# Shaping a minibinder against a bacterial pyridoxamine 5'-phosphate oxidase-like protein

The target is a bacterial protein containing a putative pyridoxamine 5'-phosphate oxidase domain, and the sequence used here may be only one domain of it. Its binding site joins strands and loops to a helical surface, mixing aromatic, aliphatic and charged side chains.

Target sequence: MDFLTKTVIPLRLATIAPSGWPVIVSLWFLVEDNVIWCATHQSAKIIRILELNSQCAFEVAPDHPPYLGLRSQANVKLFPGRGADILKRLIDRYQGSRDSELARWLLSRSEEEVAIAITPVRIQSWDYSSRMLRVNKKI

Starting binder, 79 residues: DDDDDDDFFDDLDLDDDELEAMLMQMMQELYRRAQRAGGDNARLRQAYRQFEPGFHQILASGEYKEFMKLLRKVMKELQ

Computed backbone of the complex, before any changes:
């Protein structure tokens, strides 16, 4: 799906805390071999949550037309050894370069970054761009 | 002198909810300044485009103080 490789909106990740309550975070993401990769600092609460329960759900969808998106139940695997690599690729995607103040700061502690591999298990997708065009023609 | 501003955030005894609220106020200020007409607003709009996506990463990581230090530094440099 070309949308996921080109969009720069964040992924919304819903997790299951030990309390049983859902916890939602927003993360930069990229796609490689049908796996969605995110990264965050090893101290993040979401890393602890996912260590205890790898089940999650996610959605990527803009809030403006054309309405298209993807949501899925998923499983997570955590890769501390890949955190720096994934972070660099996310910076390239979301910042456009590694030279911004934010990019340099993130890179300065990149060895403390944990990669998050999200494997979808039940994908739902929608693309109303064609349906919107058909509706407009009928009206 | 600018290092004194970094100590300000480090000295705050605020919980995560209070730090998040302070961060939201700073992001709203950057947005307002970036939307104003005028010459240097292009650099402010570029700064907003840099920090707005990063805001999501920082909320996820909980690195509120470090992000606010960076944002304050950039906003002061663009005044």
């Amino acid at each position: 799906m070309d949308f996921l490789t080109k969009t720069v909106i964040p992924l919304r990740l819903a997790t299951i805390a030990p309390s049983g309550w859902p916890v939602i975070v927003s993360l930069w993401f990229l796609v490689e071999d049908n796996v969605i990769w995110c990264a965050t600092h090893q101290s993040a609460k979401i890393i602890r949550i996912l260590e205890l329960n790898s089940q999650c759900a996610f959605e990527v969808a803009p809030d403006h037309p054309p309405y298209l998106g993807l949501r899925s139940q998923a499983n997570v695997k955590l890769f501390p050894g890949r955190g720096a690599d994934i972070l660099k690729r996310l910076i390239d995607r979301y910042q456009g370069s590694r030279d911004s103040e934010l990019a340099r700061w993130l890179l300065s502690r990149s060895e403390e970054e944990v990669a998050i591999a999200i494997t979808p298990v039940r994908i739902q997708s929608w693309d109303y761009s064609s349906r919107m065009l058909r509706v407009n023609k009928k009206i | 002198d600018d290092d004194d501003d970094d100590d300000f955030f480090d000295d705050l005894d605020l919980d995560d909810d209070e730090l998040e609220a302070m961060l939201m106020q700073m992001m709203q200020e950057l947005y307002r300044r970036a939307q104003r007409a005028g010459g240097d607003n292009a650099r402010l709009r570029q700064a907003y485009r840099q920090f707005e996506p990063g805001f999501h990463q920082i909320l996820a990581s909980g690195e509120y103080k470090e992000f606010m230090k960076l944002l304050r530094k950039v906003m002061k440099e663009l005044q």

The binder meets the site mainly through its third and fourth helices and the loop between them. Helix 3 passes the target's Pro10 and Trp28, while helix 4 lies along the target's Glu101, Leu102 and Trp105. None of these binders has been made or assayed; all structures and outcomes are computed. Each mutant is compared with its parent, the best design up to that point.

## Helix 3 and the surface around target Trp28

The first mutation, Q57Y, is predicted to stabilize the complex greatly. The binder's Gln57 rests against target Trp28 and hydrogen-bonds to the backbone of Trp28 and Ala39. Tyrosine gives up those bonds but reaches further across the target, packing against Trp28, Thr40, Leu106 and Glu113 and hydrogen-bonding to Arg109 and Glu113. A broad ring with a polar tip seems to suit this mixed surface, enough to outweigh some packing lost by the binder's His56 and Ala60. This mutant becomes the parent.

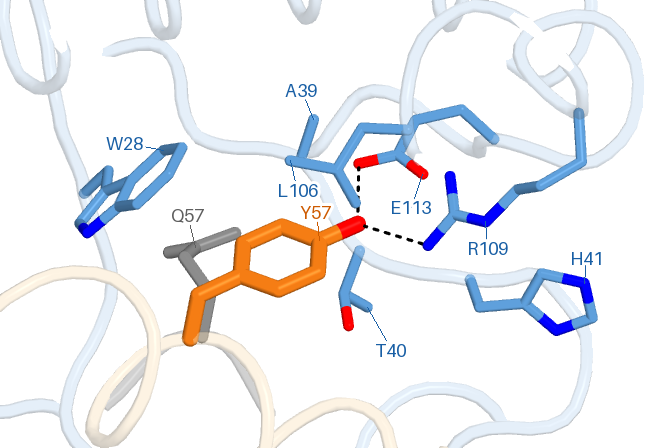
Q57Y, with the old side chain in gray, the new one in orange and target residues in blue, including Trp28, Thr40, Leu106, Arg109 and Glu113. Dashes in these pictures mark polar contacts in a single prediction; some don't hold up in repeat predictions, and the text doesn't count them.

Combining P53A and H56E, both in helix 3, gives a mutant that underperforms in silico. The binder's Pro53 lies against target Trp28 and makes a backbone hydrogen bond to it, whereas alanine only grazes the area. Glu56 engages the target more than histidine does, contacting Pro10, Ser26 and Arg12, but the binder's Tyr57 loses its bond to target Arg109. This pair alone cannot apportion the loss.

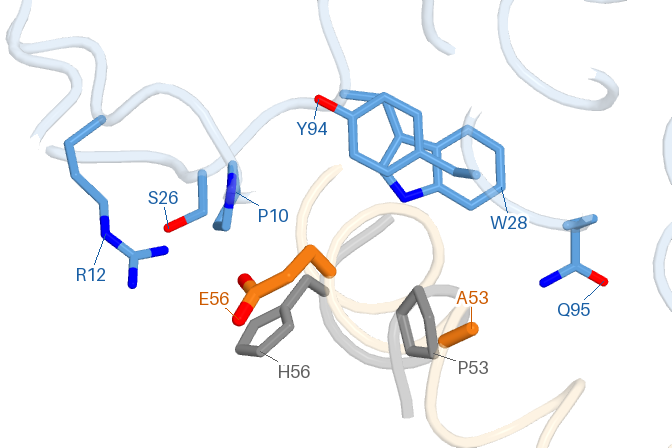
P53A and H56E beside target Pro10, Arg12, Ser26, Trp28, Tyr94 and Gln95.

On its own, H56E is predicted to destabilize the complex. The parent's His56 only brushes target Ser26, while glutamate packs against the target's Pro10 and Ser26 and forms a salt bridge with Arg12. These contacts do not explain the result. One possibility is that stripping water from the carboxylate costs more than the salt bridge repays.

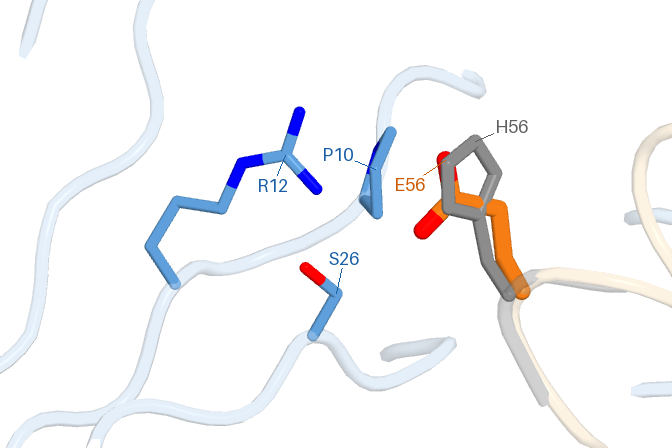
H56E with target Pro10, Arg12 and Ser26.

The P53D mutant underperforms its parent in silico. Aspartate keeps the backbone hydrogen bond to target Trp28 but loses the packing against it, and new contacts from the binder's Phe51 and His56 do not compensate. Proline's nonpolar ring is probably a better neighbor for tryptophan than a small, charged side chain.

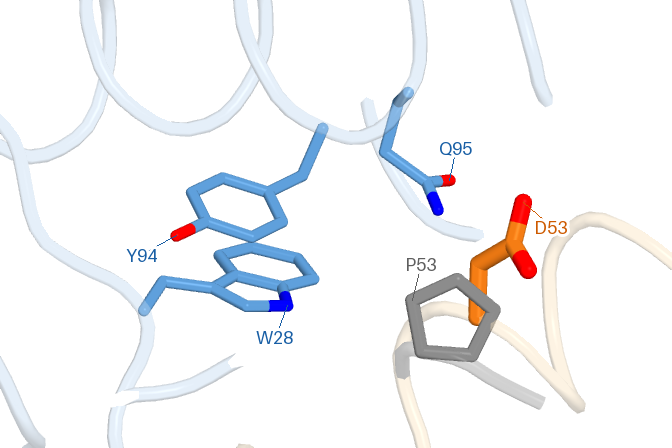
P53D near target Trp28, Tyr94 and Gln95.

## The connecting loop and target Arg109

E63R in the loop, together with L70F in helix 4, is predicted to destabilize the complex severely. In the parent, Glu63 lies against target His41 and Trp105 and pairs with Arg109, while the binder's Leu70 covers target Leu102 and Trp105. The mutant cannot be placed reliably, so its contacts are unknown. Repulsion between arginines and crowding by phenylalanine are both plausible, and the two cannot be separated here.

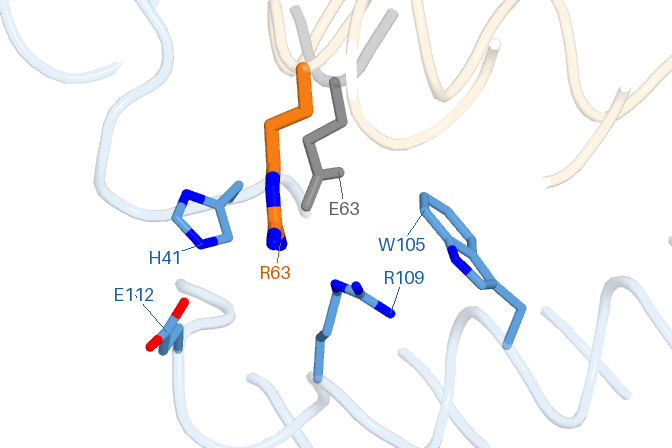
E63R with target His41, Trp105, Arg109 and Glu112.

E63D, which shortens the side chain by a methylene group, underperforms by a wide margin in silico. The salt bridge to target Arg109 survives, but the packing against His41 and Trp105 does not. The binder's Tyr57 also loses its bond to Arg109, and its Val74 leaves target Glu101. Charge alone appears insufficient at position 63; the reach of glutamate probably matters too.

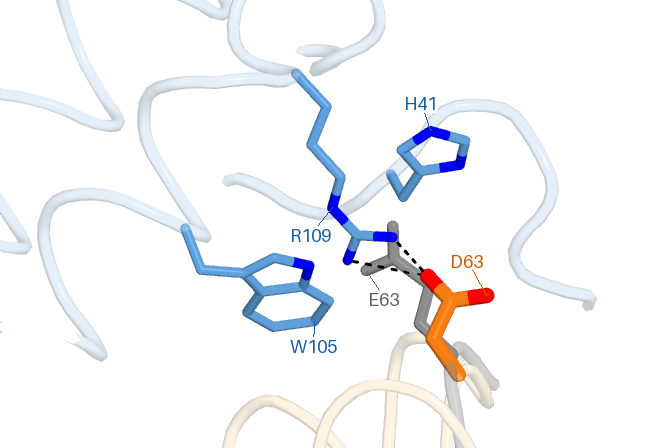
E63D beside target His41, Trp105 and Arg109.

With E63S, the prediction is a destabilized complex, though less so than with aspartate. Serine still touches target Trp105 and replaces the salt bridge to Arg109 with a hydrogen bond. Contact with target His41 goes, as does the bond from the binder's Tyr57 to Arg109. Retaining both some packing and a polar link may be what limits the damage.

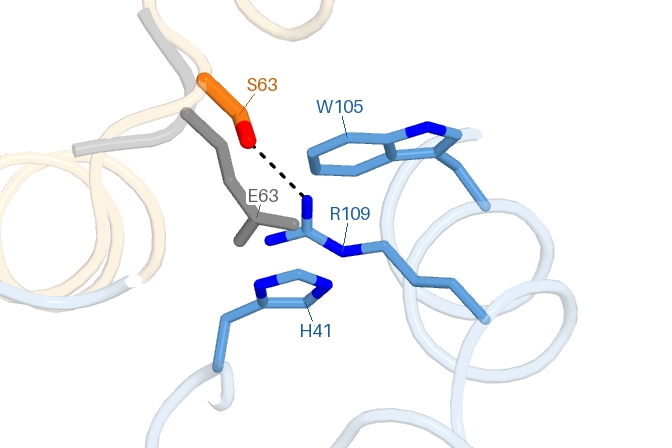
E63S facing target His41, Trp105 and Arg109.

## Helix 2, and the contacts along target Gln95 to Trp105

A21E, in helix 2, performs about as well as the parent in silico. Neither alanine nor glutamate makes lasting contact with the target, which fits the indifference to a new charge. The parent still carries only Q57Y.

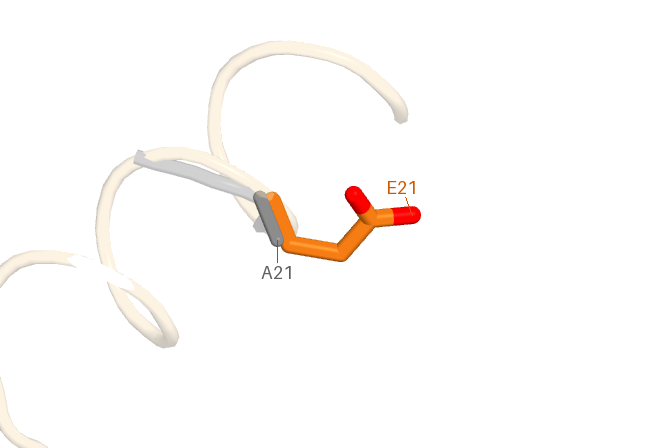
A21E, with no target residue near enough to be drawn.

The pair Q50A and L70H is predicted to destabilize the complex. In helix 3, Ala50 preserves the backbone hydrogen bond to target Gln95 but loses contact with Ser100. In helix 4, His70 stays against target Trp105, exchanging leucine's contact with Leu102 for packing and a hydrogen bond at Glu101. Lost nonpolar contact is a reasonable explanation, although either mutation could be responsible.

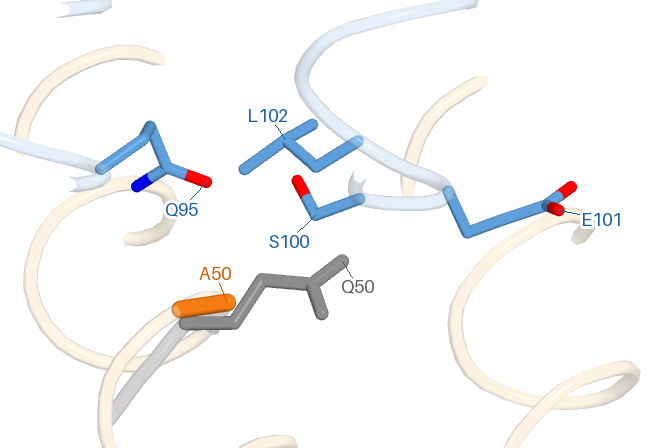
Q50A with target Gln95, Ser100, Glu101 and Leu102.

E66T leaves the predicted stability essentially unchanged. Threonine in this helix 4 position leans on target Trp105 as glutamate does, suggesting that the contact needs no negative charge. A salt bridge also appears between the binder's Lys73 and target Glu101, without a net benefit. The mutation is not kept.

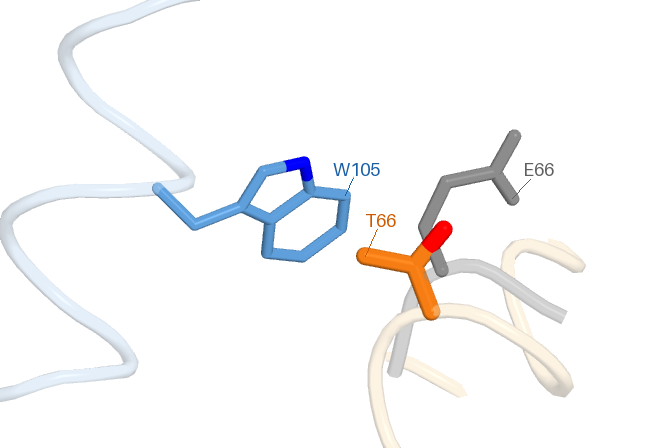
E66T against target Trp105.

## The central helices and the binder's periphery

A mutant bearing D3E and Y57Q strongly underperforms in silico. Position 3, in the binder's N-terminal loop, has no persistent target contact with either acid. Gln57 recovers its bonds to the backbone of target Trp28 and Ala39 but forfeits tyrosine's contacts with Thr40, Leu106, Arg109 and Glu113. Since this reverses the first mutation, which was made alone, position 57 is the likely source of the loss.

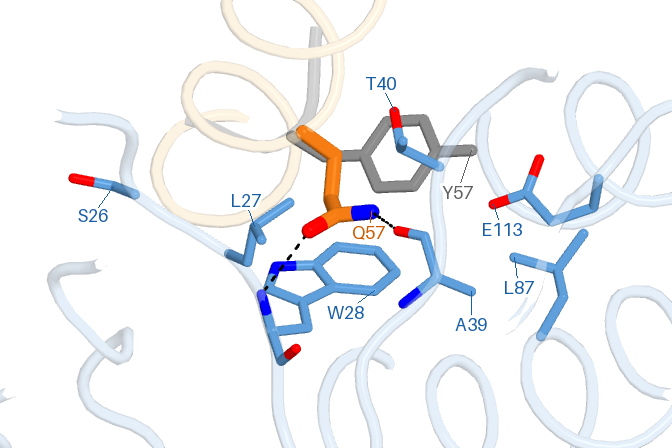
Y57Q among target residues including Trp28, Ala39, Thr40 and Glu113.

S61T in helix 3 and F67Y in helix 4 are together predicted to destabilize the complex. Position 61 only skims the target around Thr40 and His41 with either side chain, and Tyr67 meets target Leu102 as phenylalanine does. Elsewhere the binder gains contacts with target Tyr94 and Gln95, but its Pro53 stops packing against target Trp28 and its Glu63 against target His41. The cost may therefore be indirect, and it cannot be assigned to one mutation.

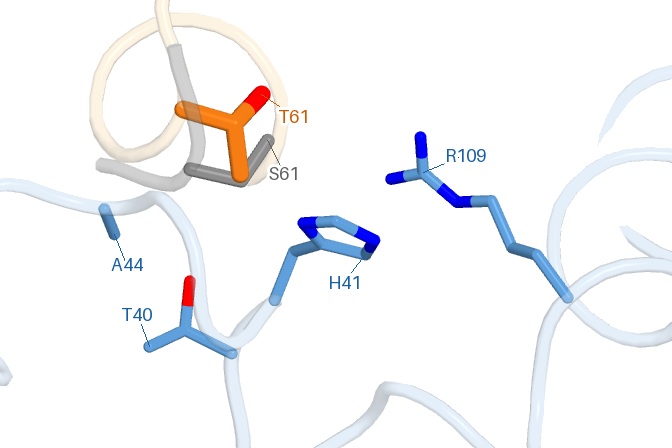
S61T near target Thr40, His41, Ala44 and Arg109.

A34V in helix 2 and V74T in helix 4 together outperform the parent in silico. Position 34 has no sustained target contact before or after, and threonine gives up valine's packing against target Glu101. Meanwhile the binder's Pro53 gains contact with target Tyr94, and its Lys73 pairs with Glu101. Each of those contacts has also appeared in mutants that did not improve, so they are an incomplete explanation, and neither mutation can be credited alone. Both join Q57Y in the new parent.

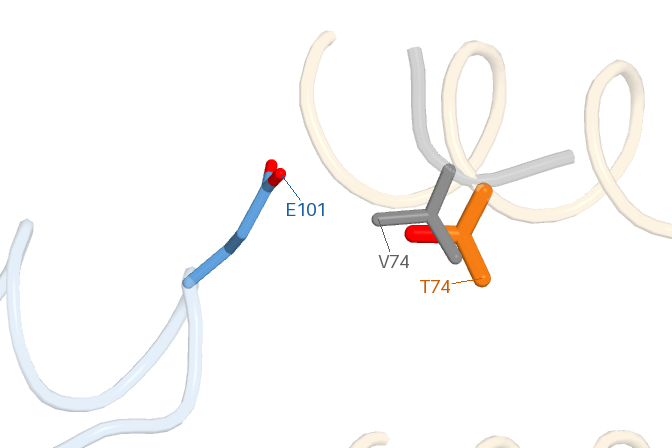
V74T beside target Glu101.

## Binder side chains facing target Pro10, Trp28, Gln95 and Trp105

E63I is predicted to destabilize the complex sharply. No dependable binding geometry emerges to compare with glutamate's contacts at target His41, Trp105 and Arg109. Isoleucine is branched and nonpolar, so it may fit the loop poorly, and it offers the arginine no polar partner.

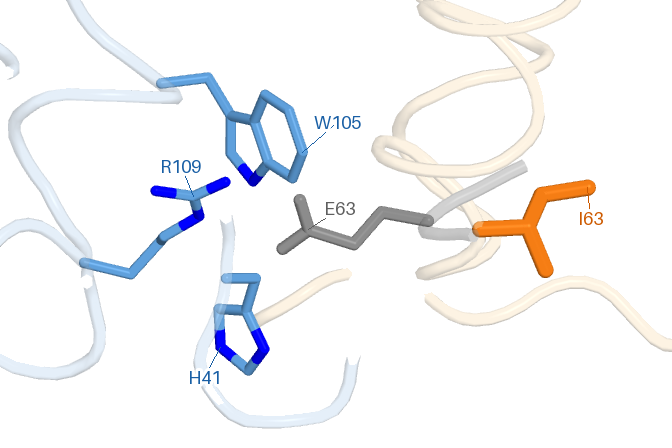
E63I laid onto the parent's pose, with target His41, Trp105 and Arg109.

In this parent, H56E underperforms heavily in silico. Histidine here rests against target Pro10, whereas the glutamate mutant has no trustworthy placement, leaving no new contacts to interpret. The direction agrees with the earlier H56E mutant, but the penalty is larger in this background.

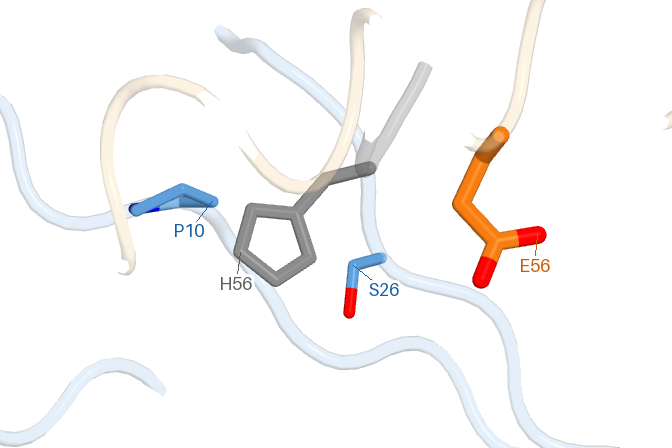
H56E next to target Pro10 and Ser26.

Y57Q by itself is predicted to cause a large destabilization. Glutamine again trades tyrosine's broad contacts for bonds to the backbone of target Trp28 and Ala39, while still packing against Trp28. The binder's Ala60 regains target Leu27, but its Gln50 loses hold of target Leu102. With no accompanying mutation, the loss traces to removing the tyrosine.

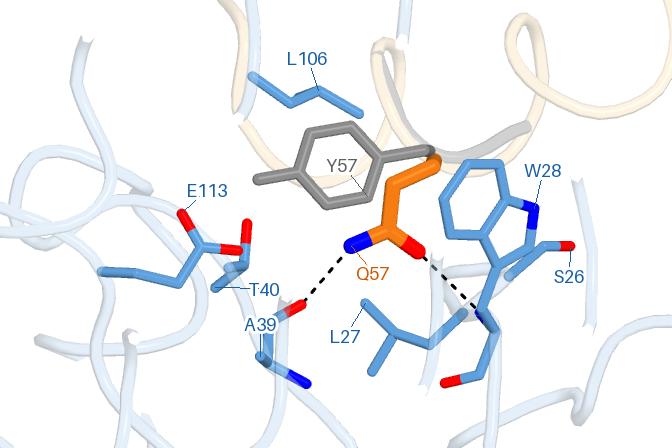
Y57Q with target residues including Trp28, Ala39, Thr40, Leu106 and Glu113.

The charge reversal E66R greatly underperforms in silico. The parent's Glu66 lies against target Trp105, but the mutant's position on the target is too uncertain to read. Because threonine was tolerated here, losing the acid is unlikely to be the whole cause. Arginine's bulk, or its positive charge in the region of target Arg109, is a more plausible one.

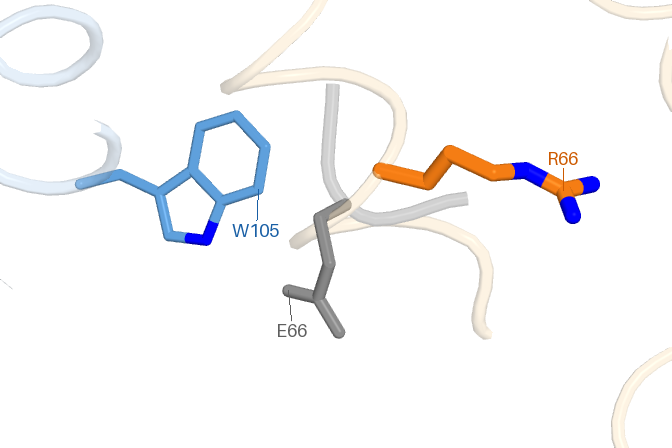
E66R overlaid on the parent's pose, with target Trp105.

Making H56E and Y57Q at once is predicted to destabilize the complex severely. In the parent these side chains span the target from Pro10 to Glu113; the mutant yields no reliable arrangement. Each mutation is unfavorable alone, and there is no sign that either rescues the other.

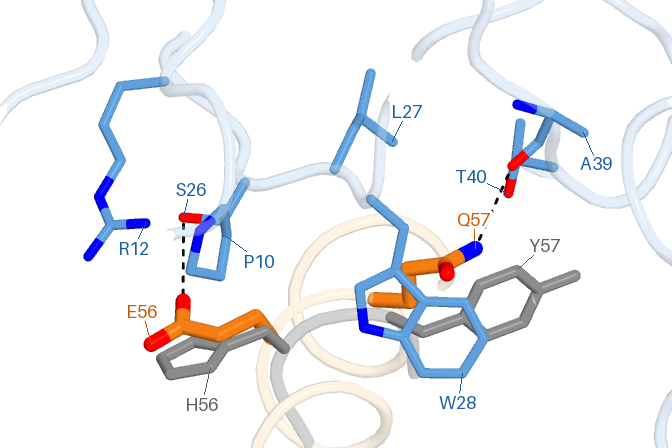
H56E and Y57Q with target residues including Pro10, Arg12, Ser26, Trp28 and Ala39.

Q50H roughly matches the parent in silico. Histidine keeps the backbone hydrogen bond to target Gln95 and the contact with Ser100. It adds packing against Gln95 but loses glutamine's packing and hydrogen bond at target Leu102, and the binder's Leu70 slips off target Glu101. The exchanges appear to balance, and Gln50 stays.

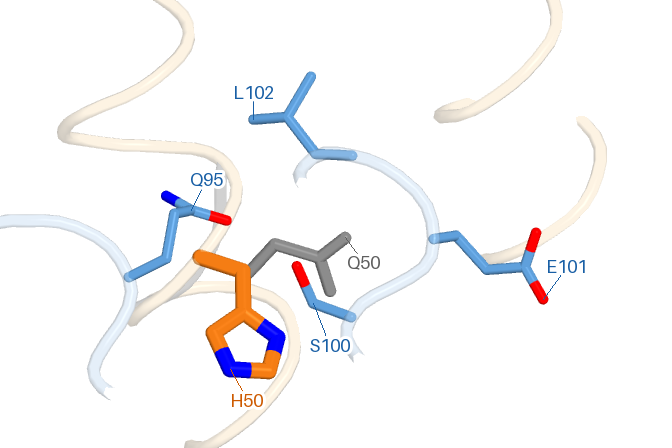
Q50H beside target Gln95, Ser100, Glu101 and Leu102.

## What the target wants from a binder

The best design carries A34V, Q57Y and V74T. It far outperforms the starting binder in silico, and its interface is modelled with confidence.

Final binder: DDDDDDDFFDDLDLDDDELEAMLMQMMQELYRRVQRAGGDNARLRQAYRQFEPGFHYILASGEYKEFMKLLRKTMKELQ

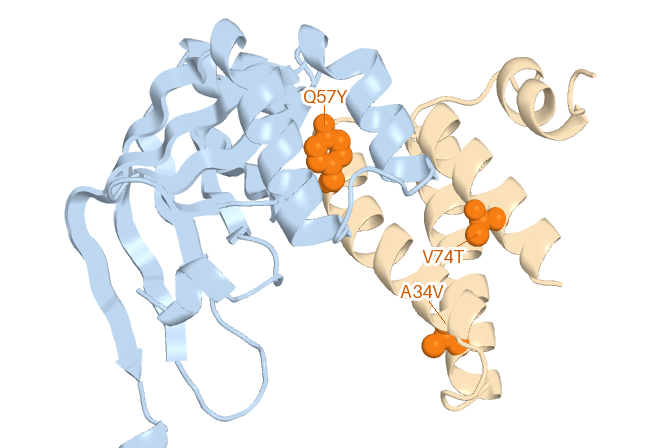
The whole final complex, with the target in pale blue, the binder in pale orange and side chains that differ from the start as orange spheres.

The predictions most clearly favor tyrosine at binder position 57, where it packs among target Trp28, Thr40 and Leu106 and hydrogen-bonds to Arg109 and Glu113. At binder position 63 they favor glutamate, which can lie against target His41 and Trp105 while pairing with Arg109. A shorter acid, a small alcohol and a branched hydrocarbon all fare worse there.

In helix 3, they prefer proline to aspartate at position 53, against target Trp28, and histidine to glutamate at 56, even when glutamate offers a salt bridge. The binder's Ile58, Phe67 and Leu70 supply nonpolar cover for target Leu102 and Trp105. Keeping them is the cautious choice, although position 58 is never varied and the others change only in pairs. Val34 and Thr74 in the binder are likewise supported only as a pair.

There is predicted room for glutamate at binder position 21, histidine at 50 and threonine at 66. The changes to avoid, by these predictions, are acids at 53 or 56, arginine at 66, and giving up the binder's Tyr57 or Glu63.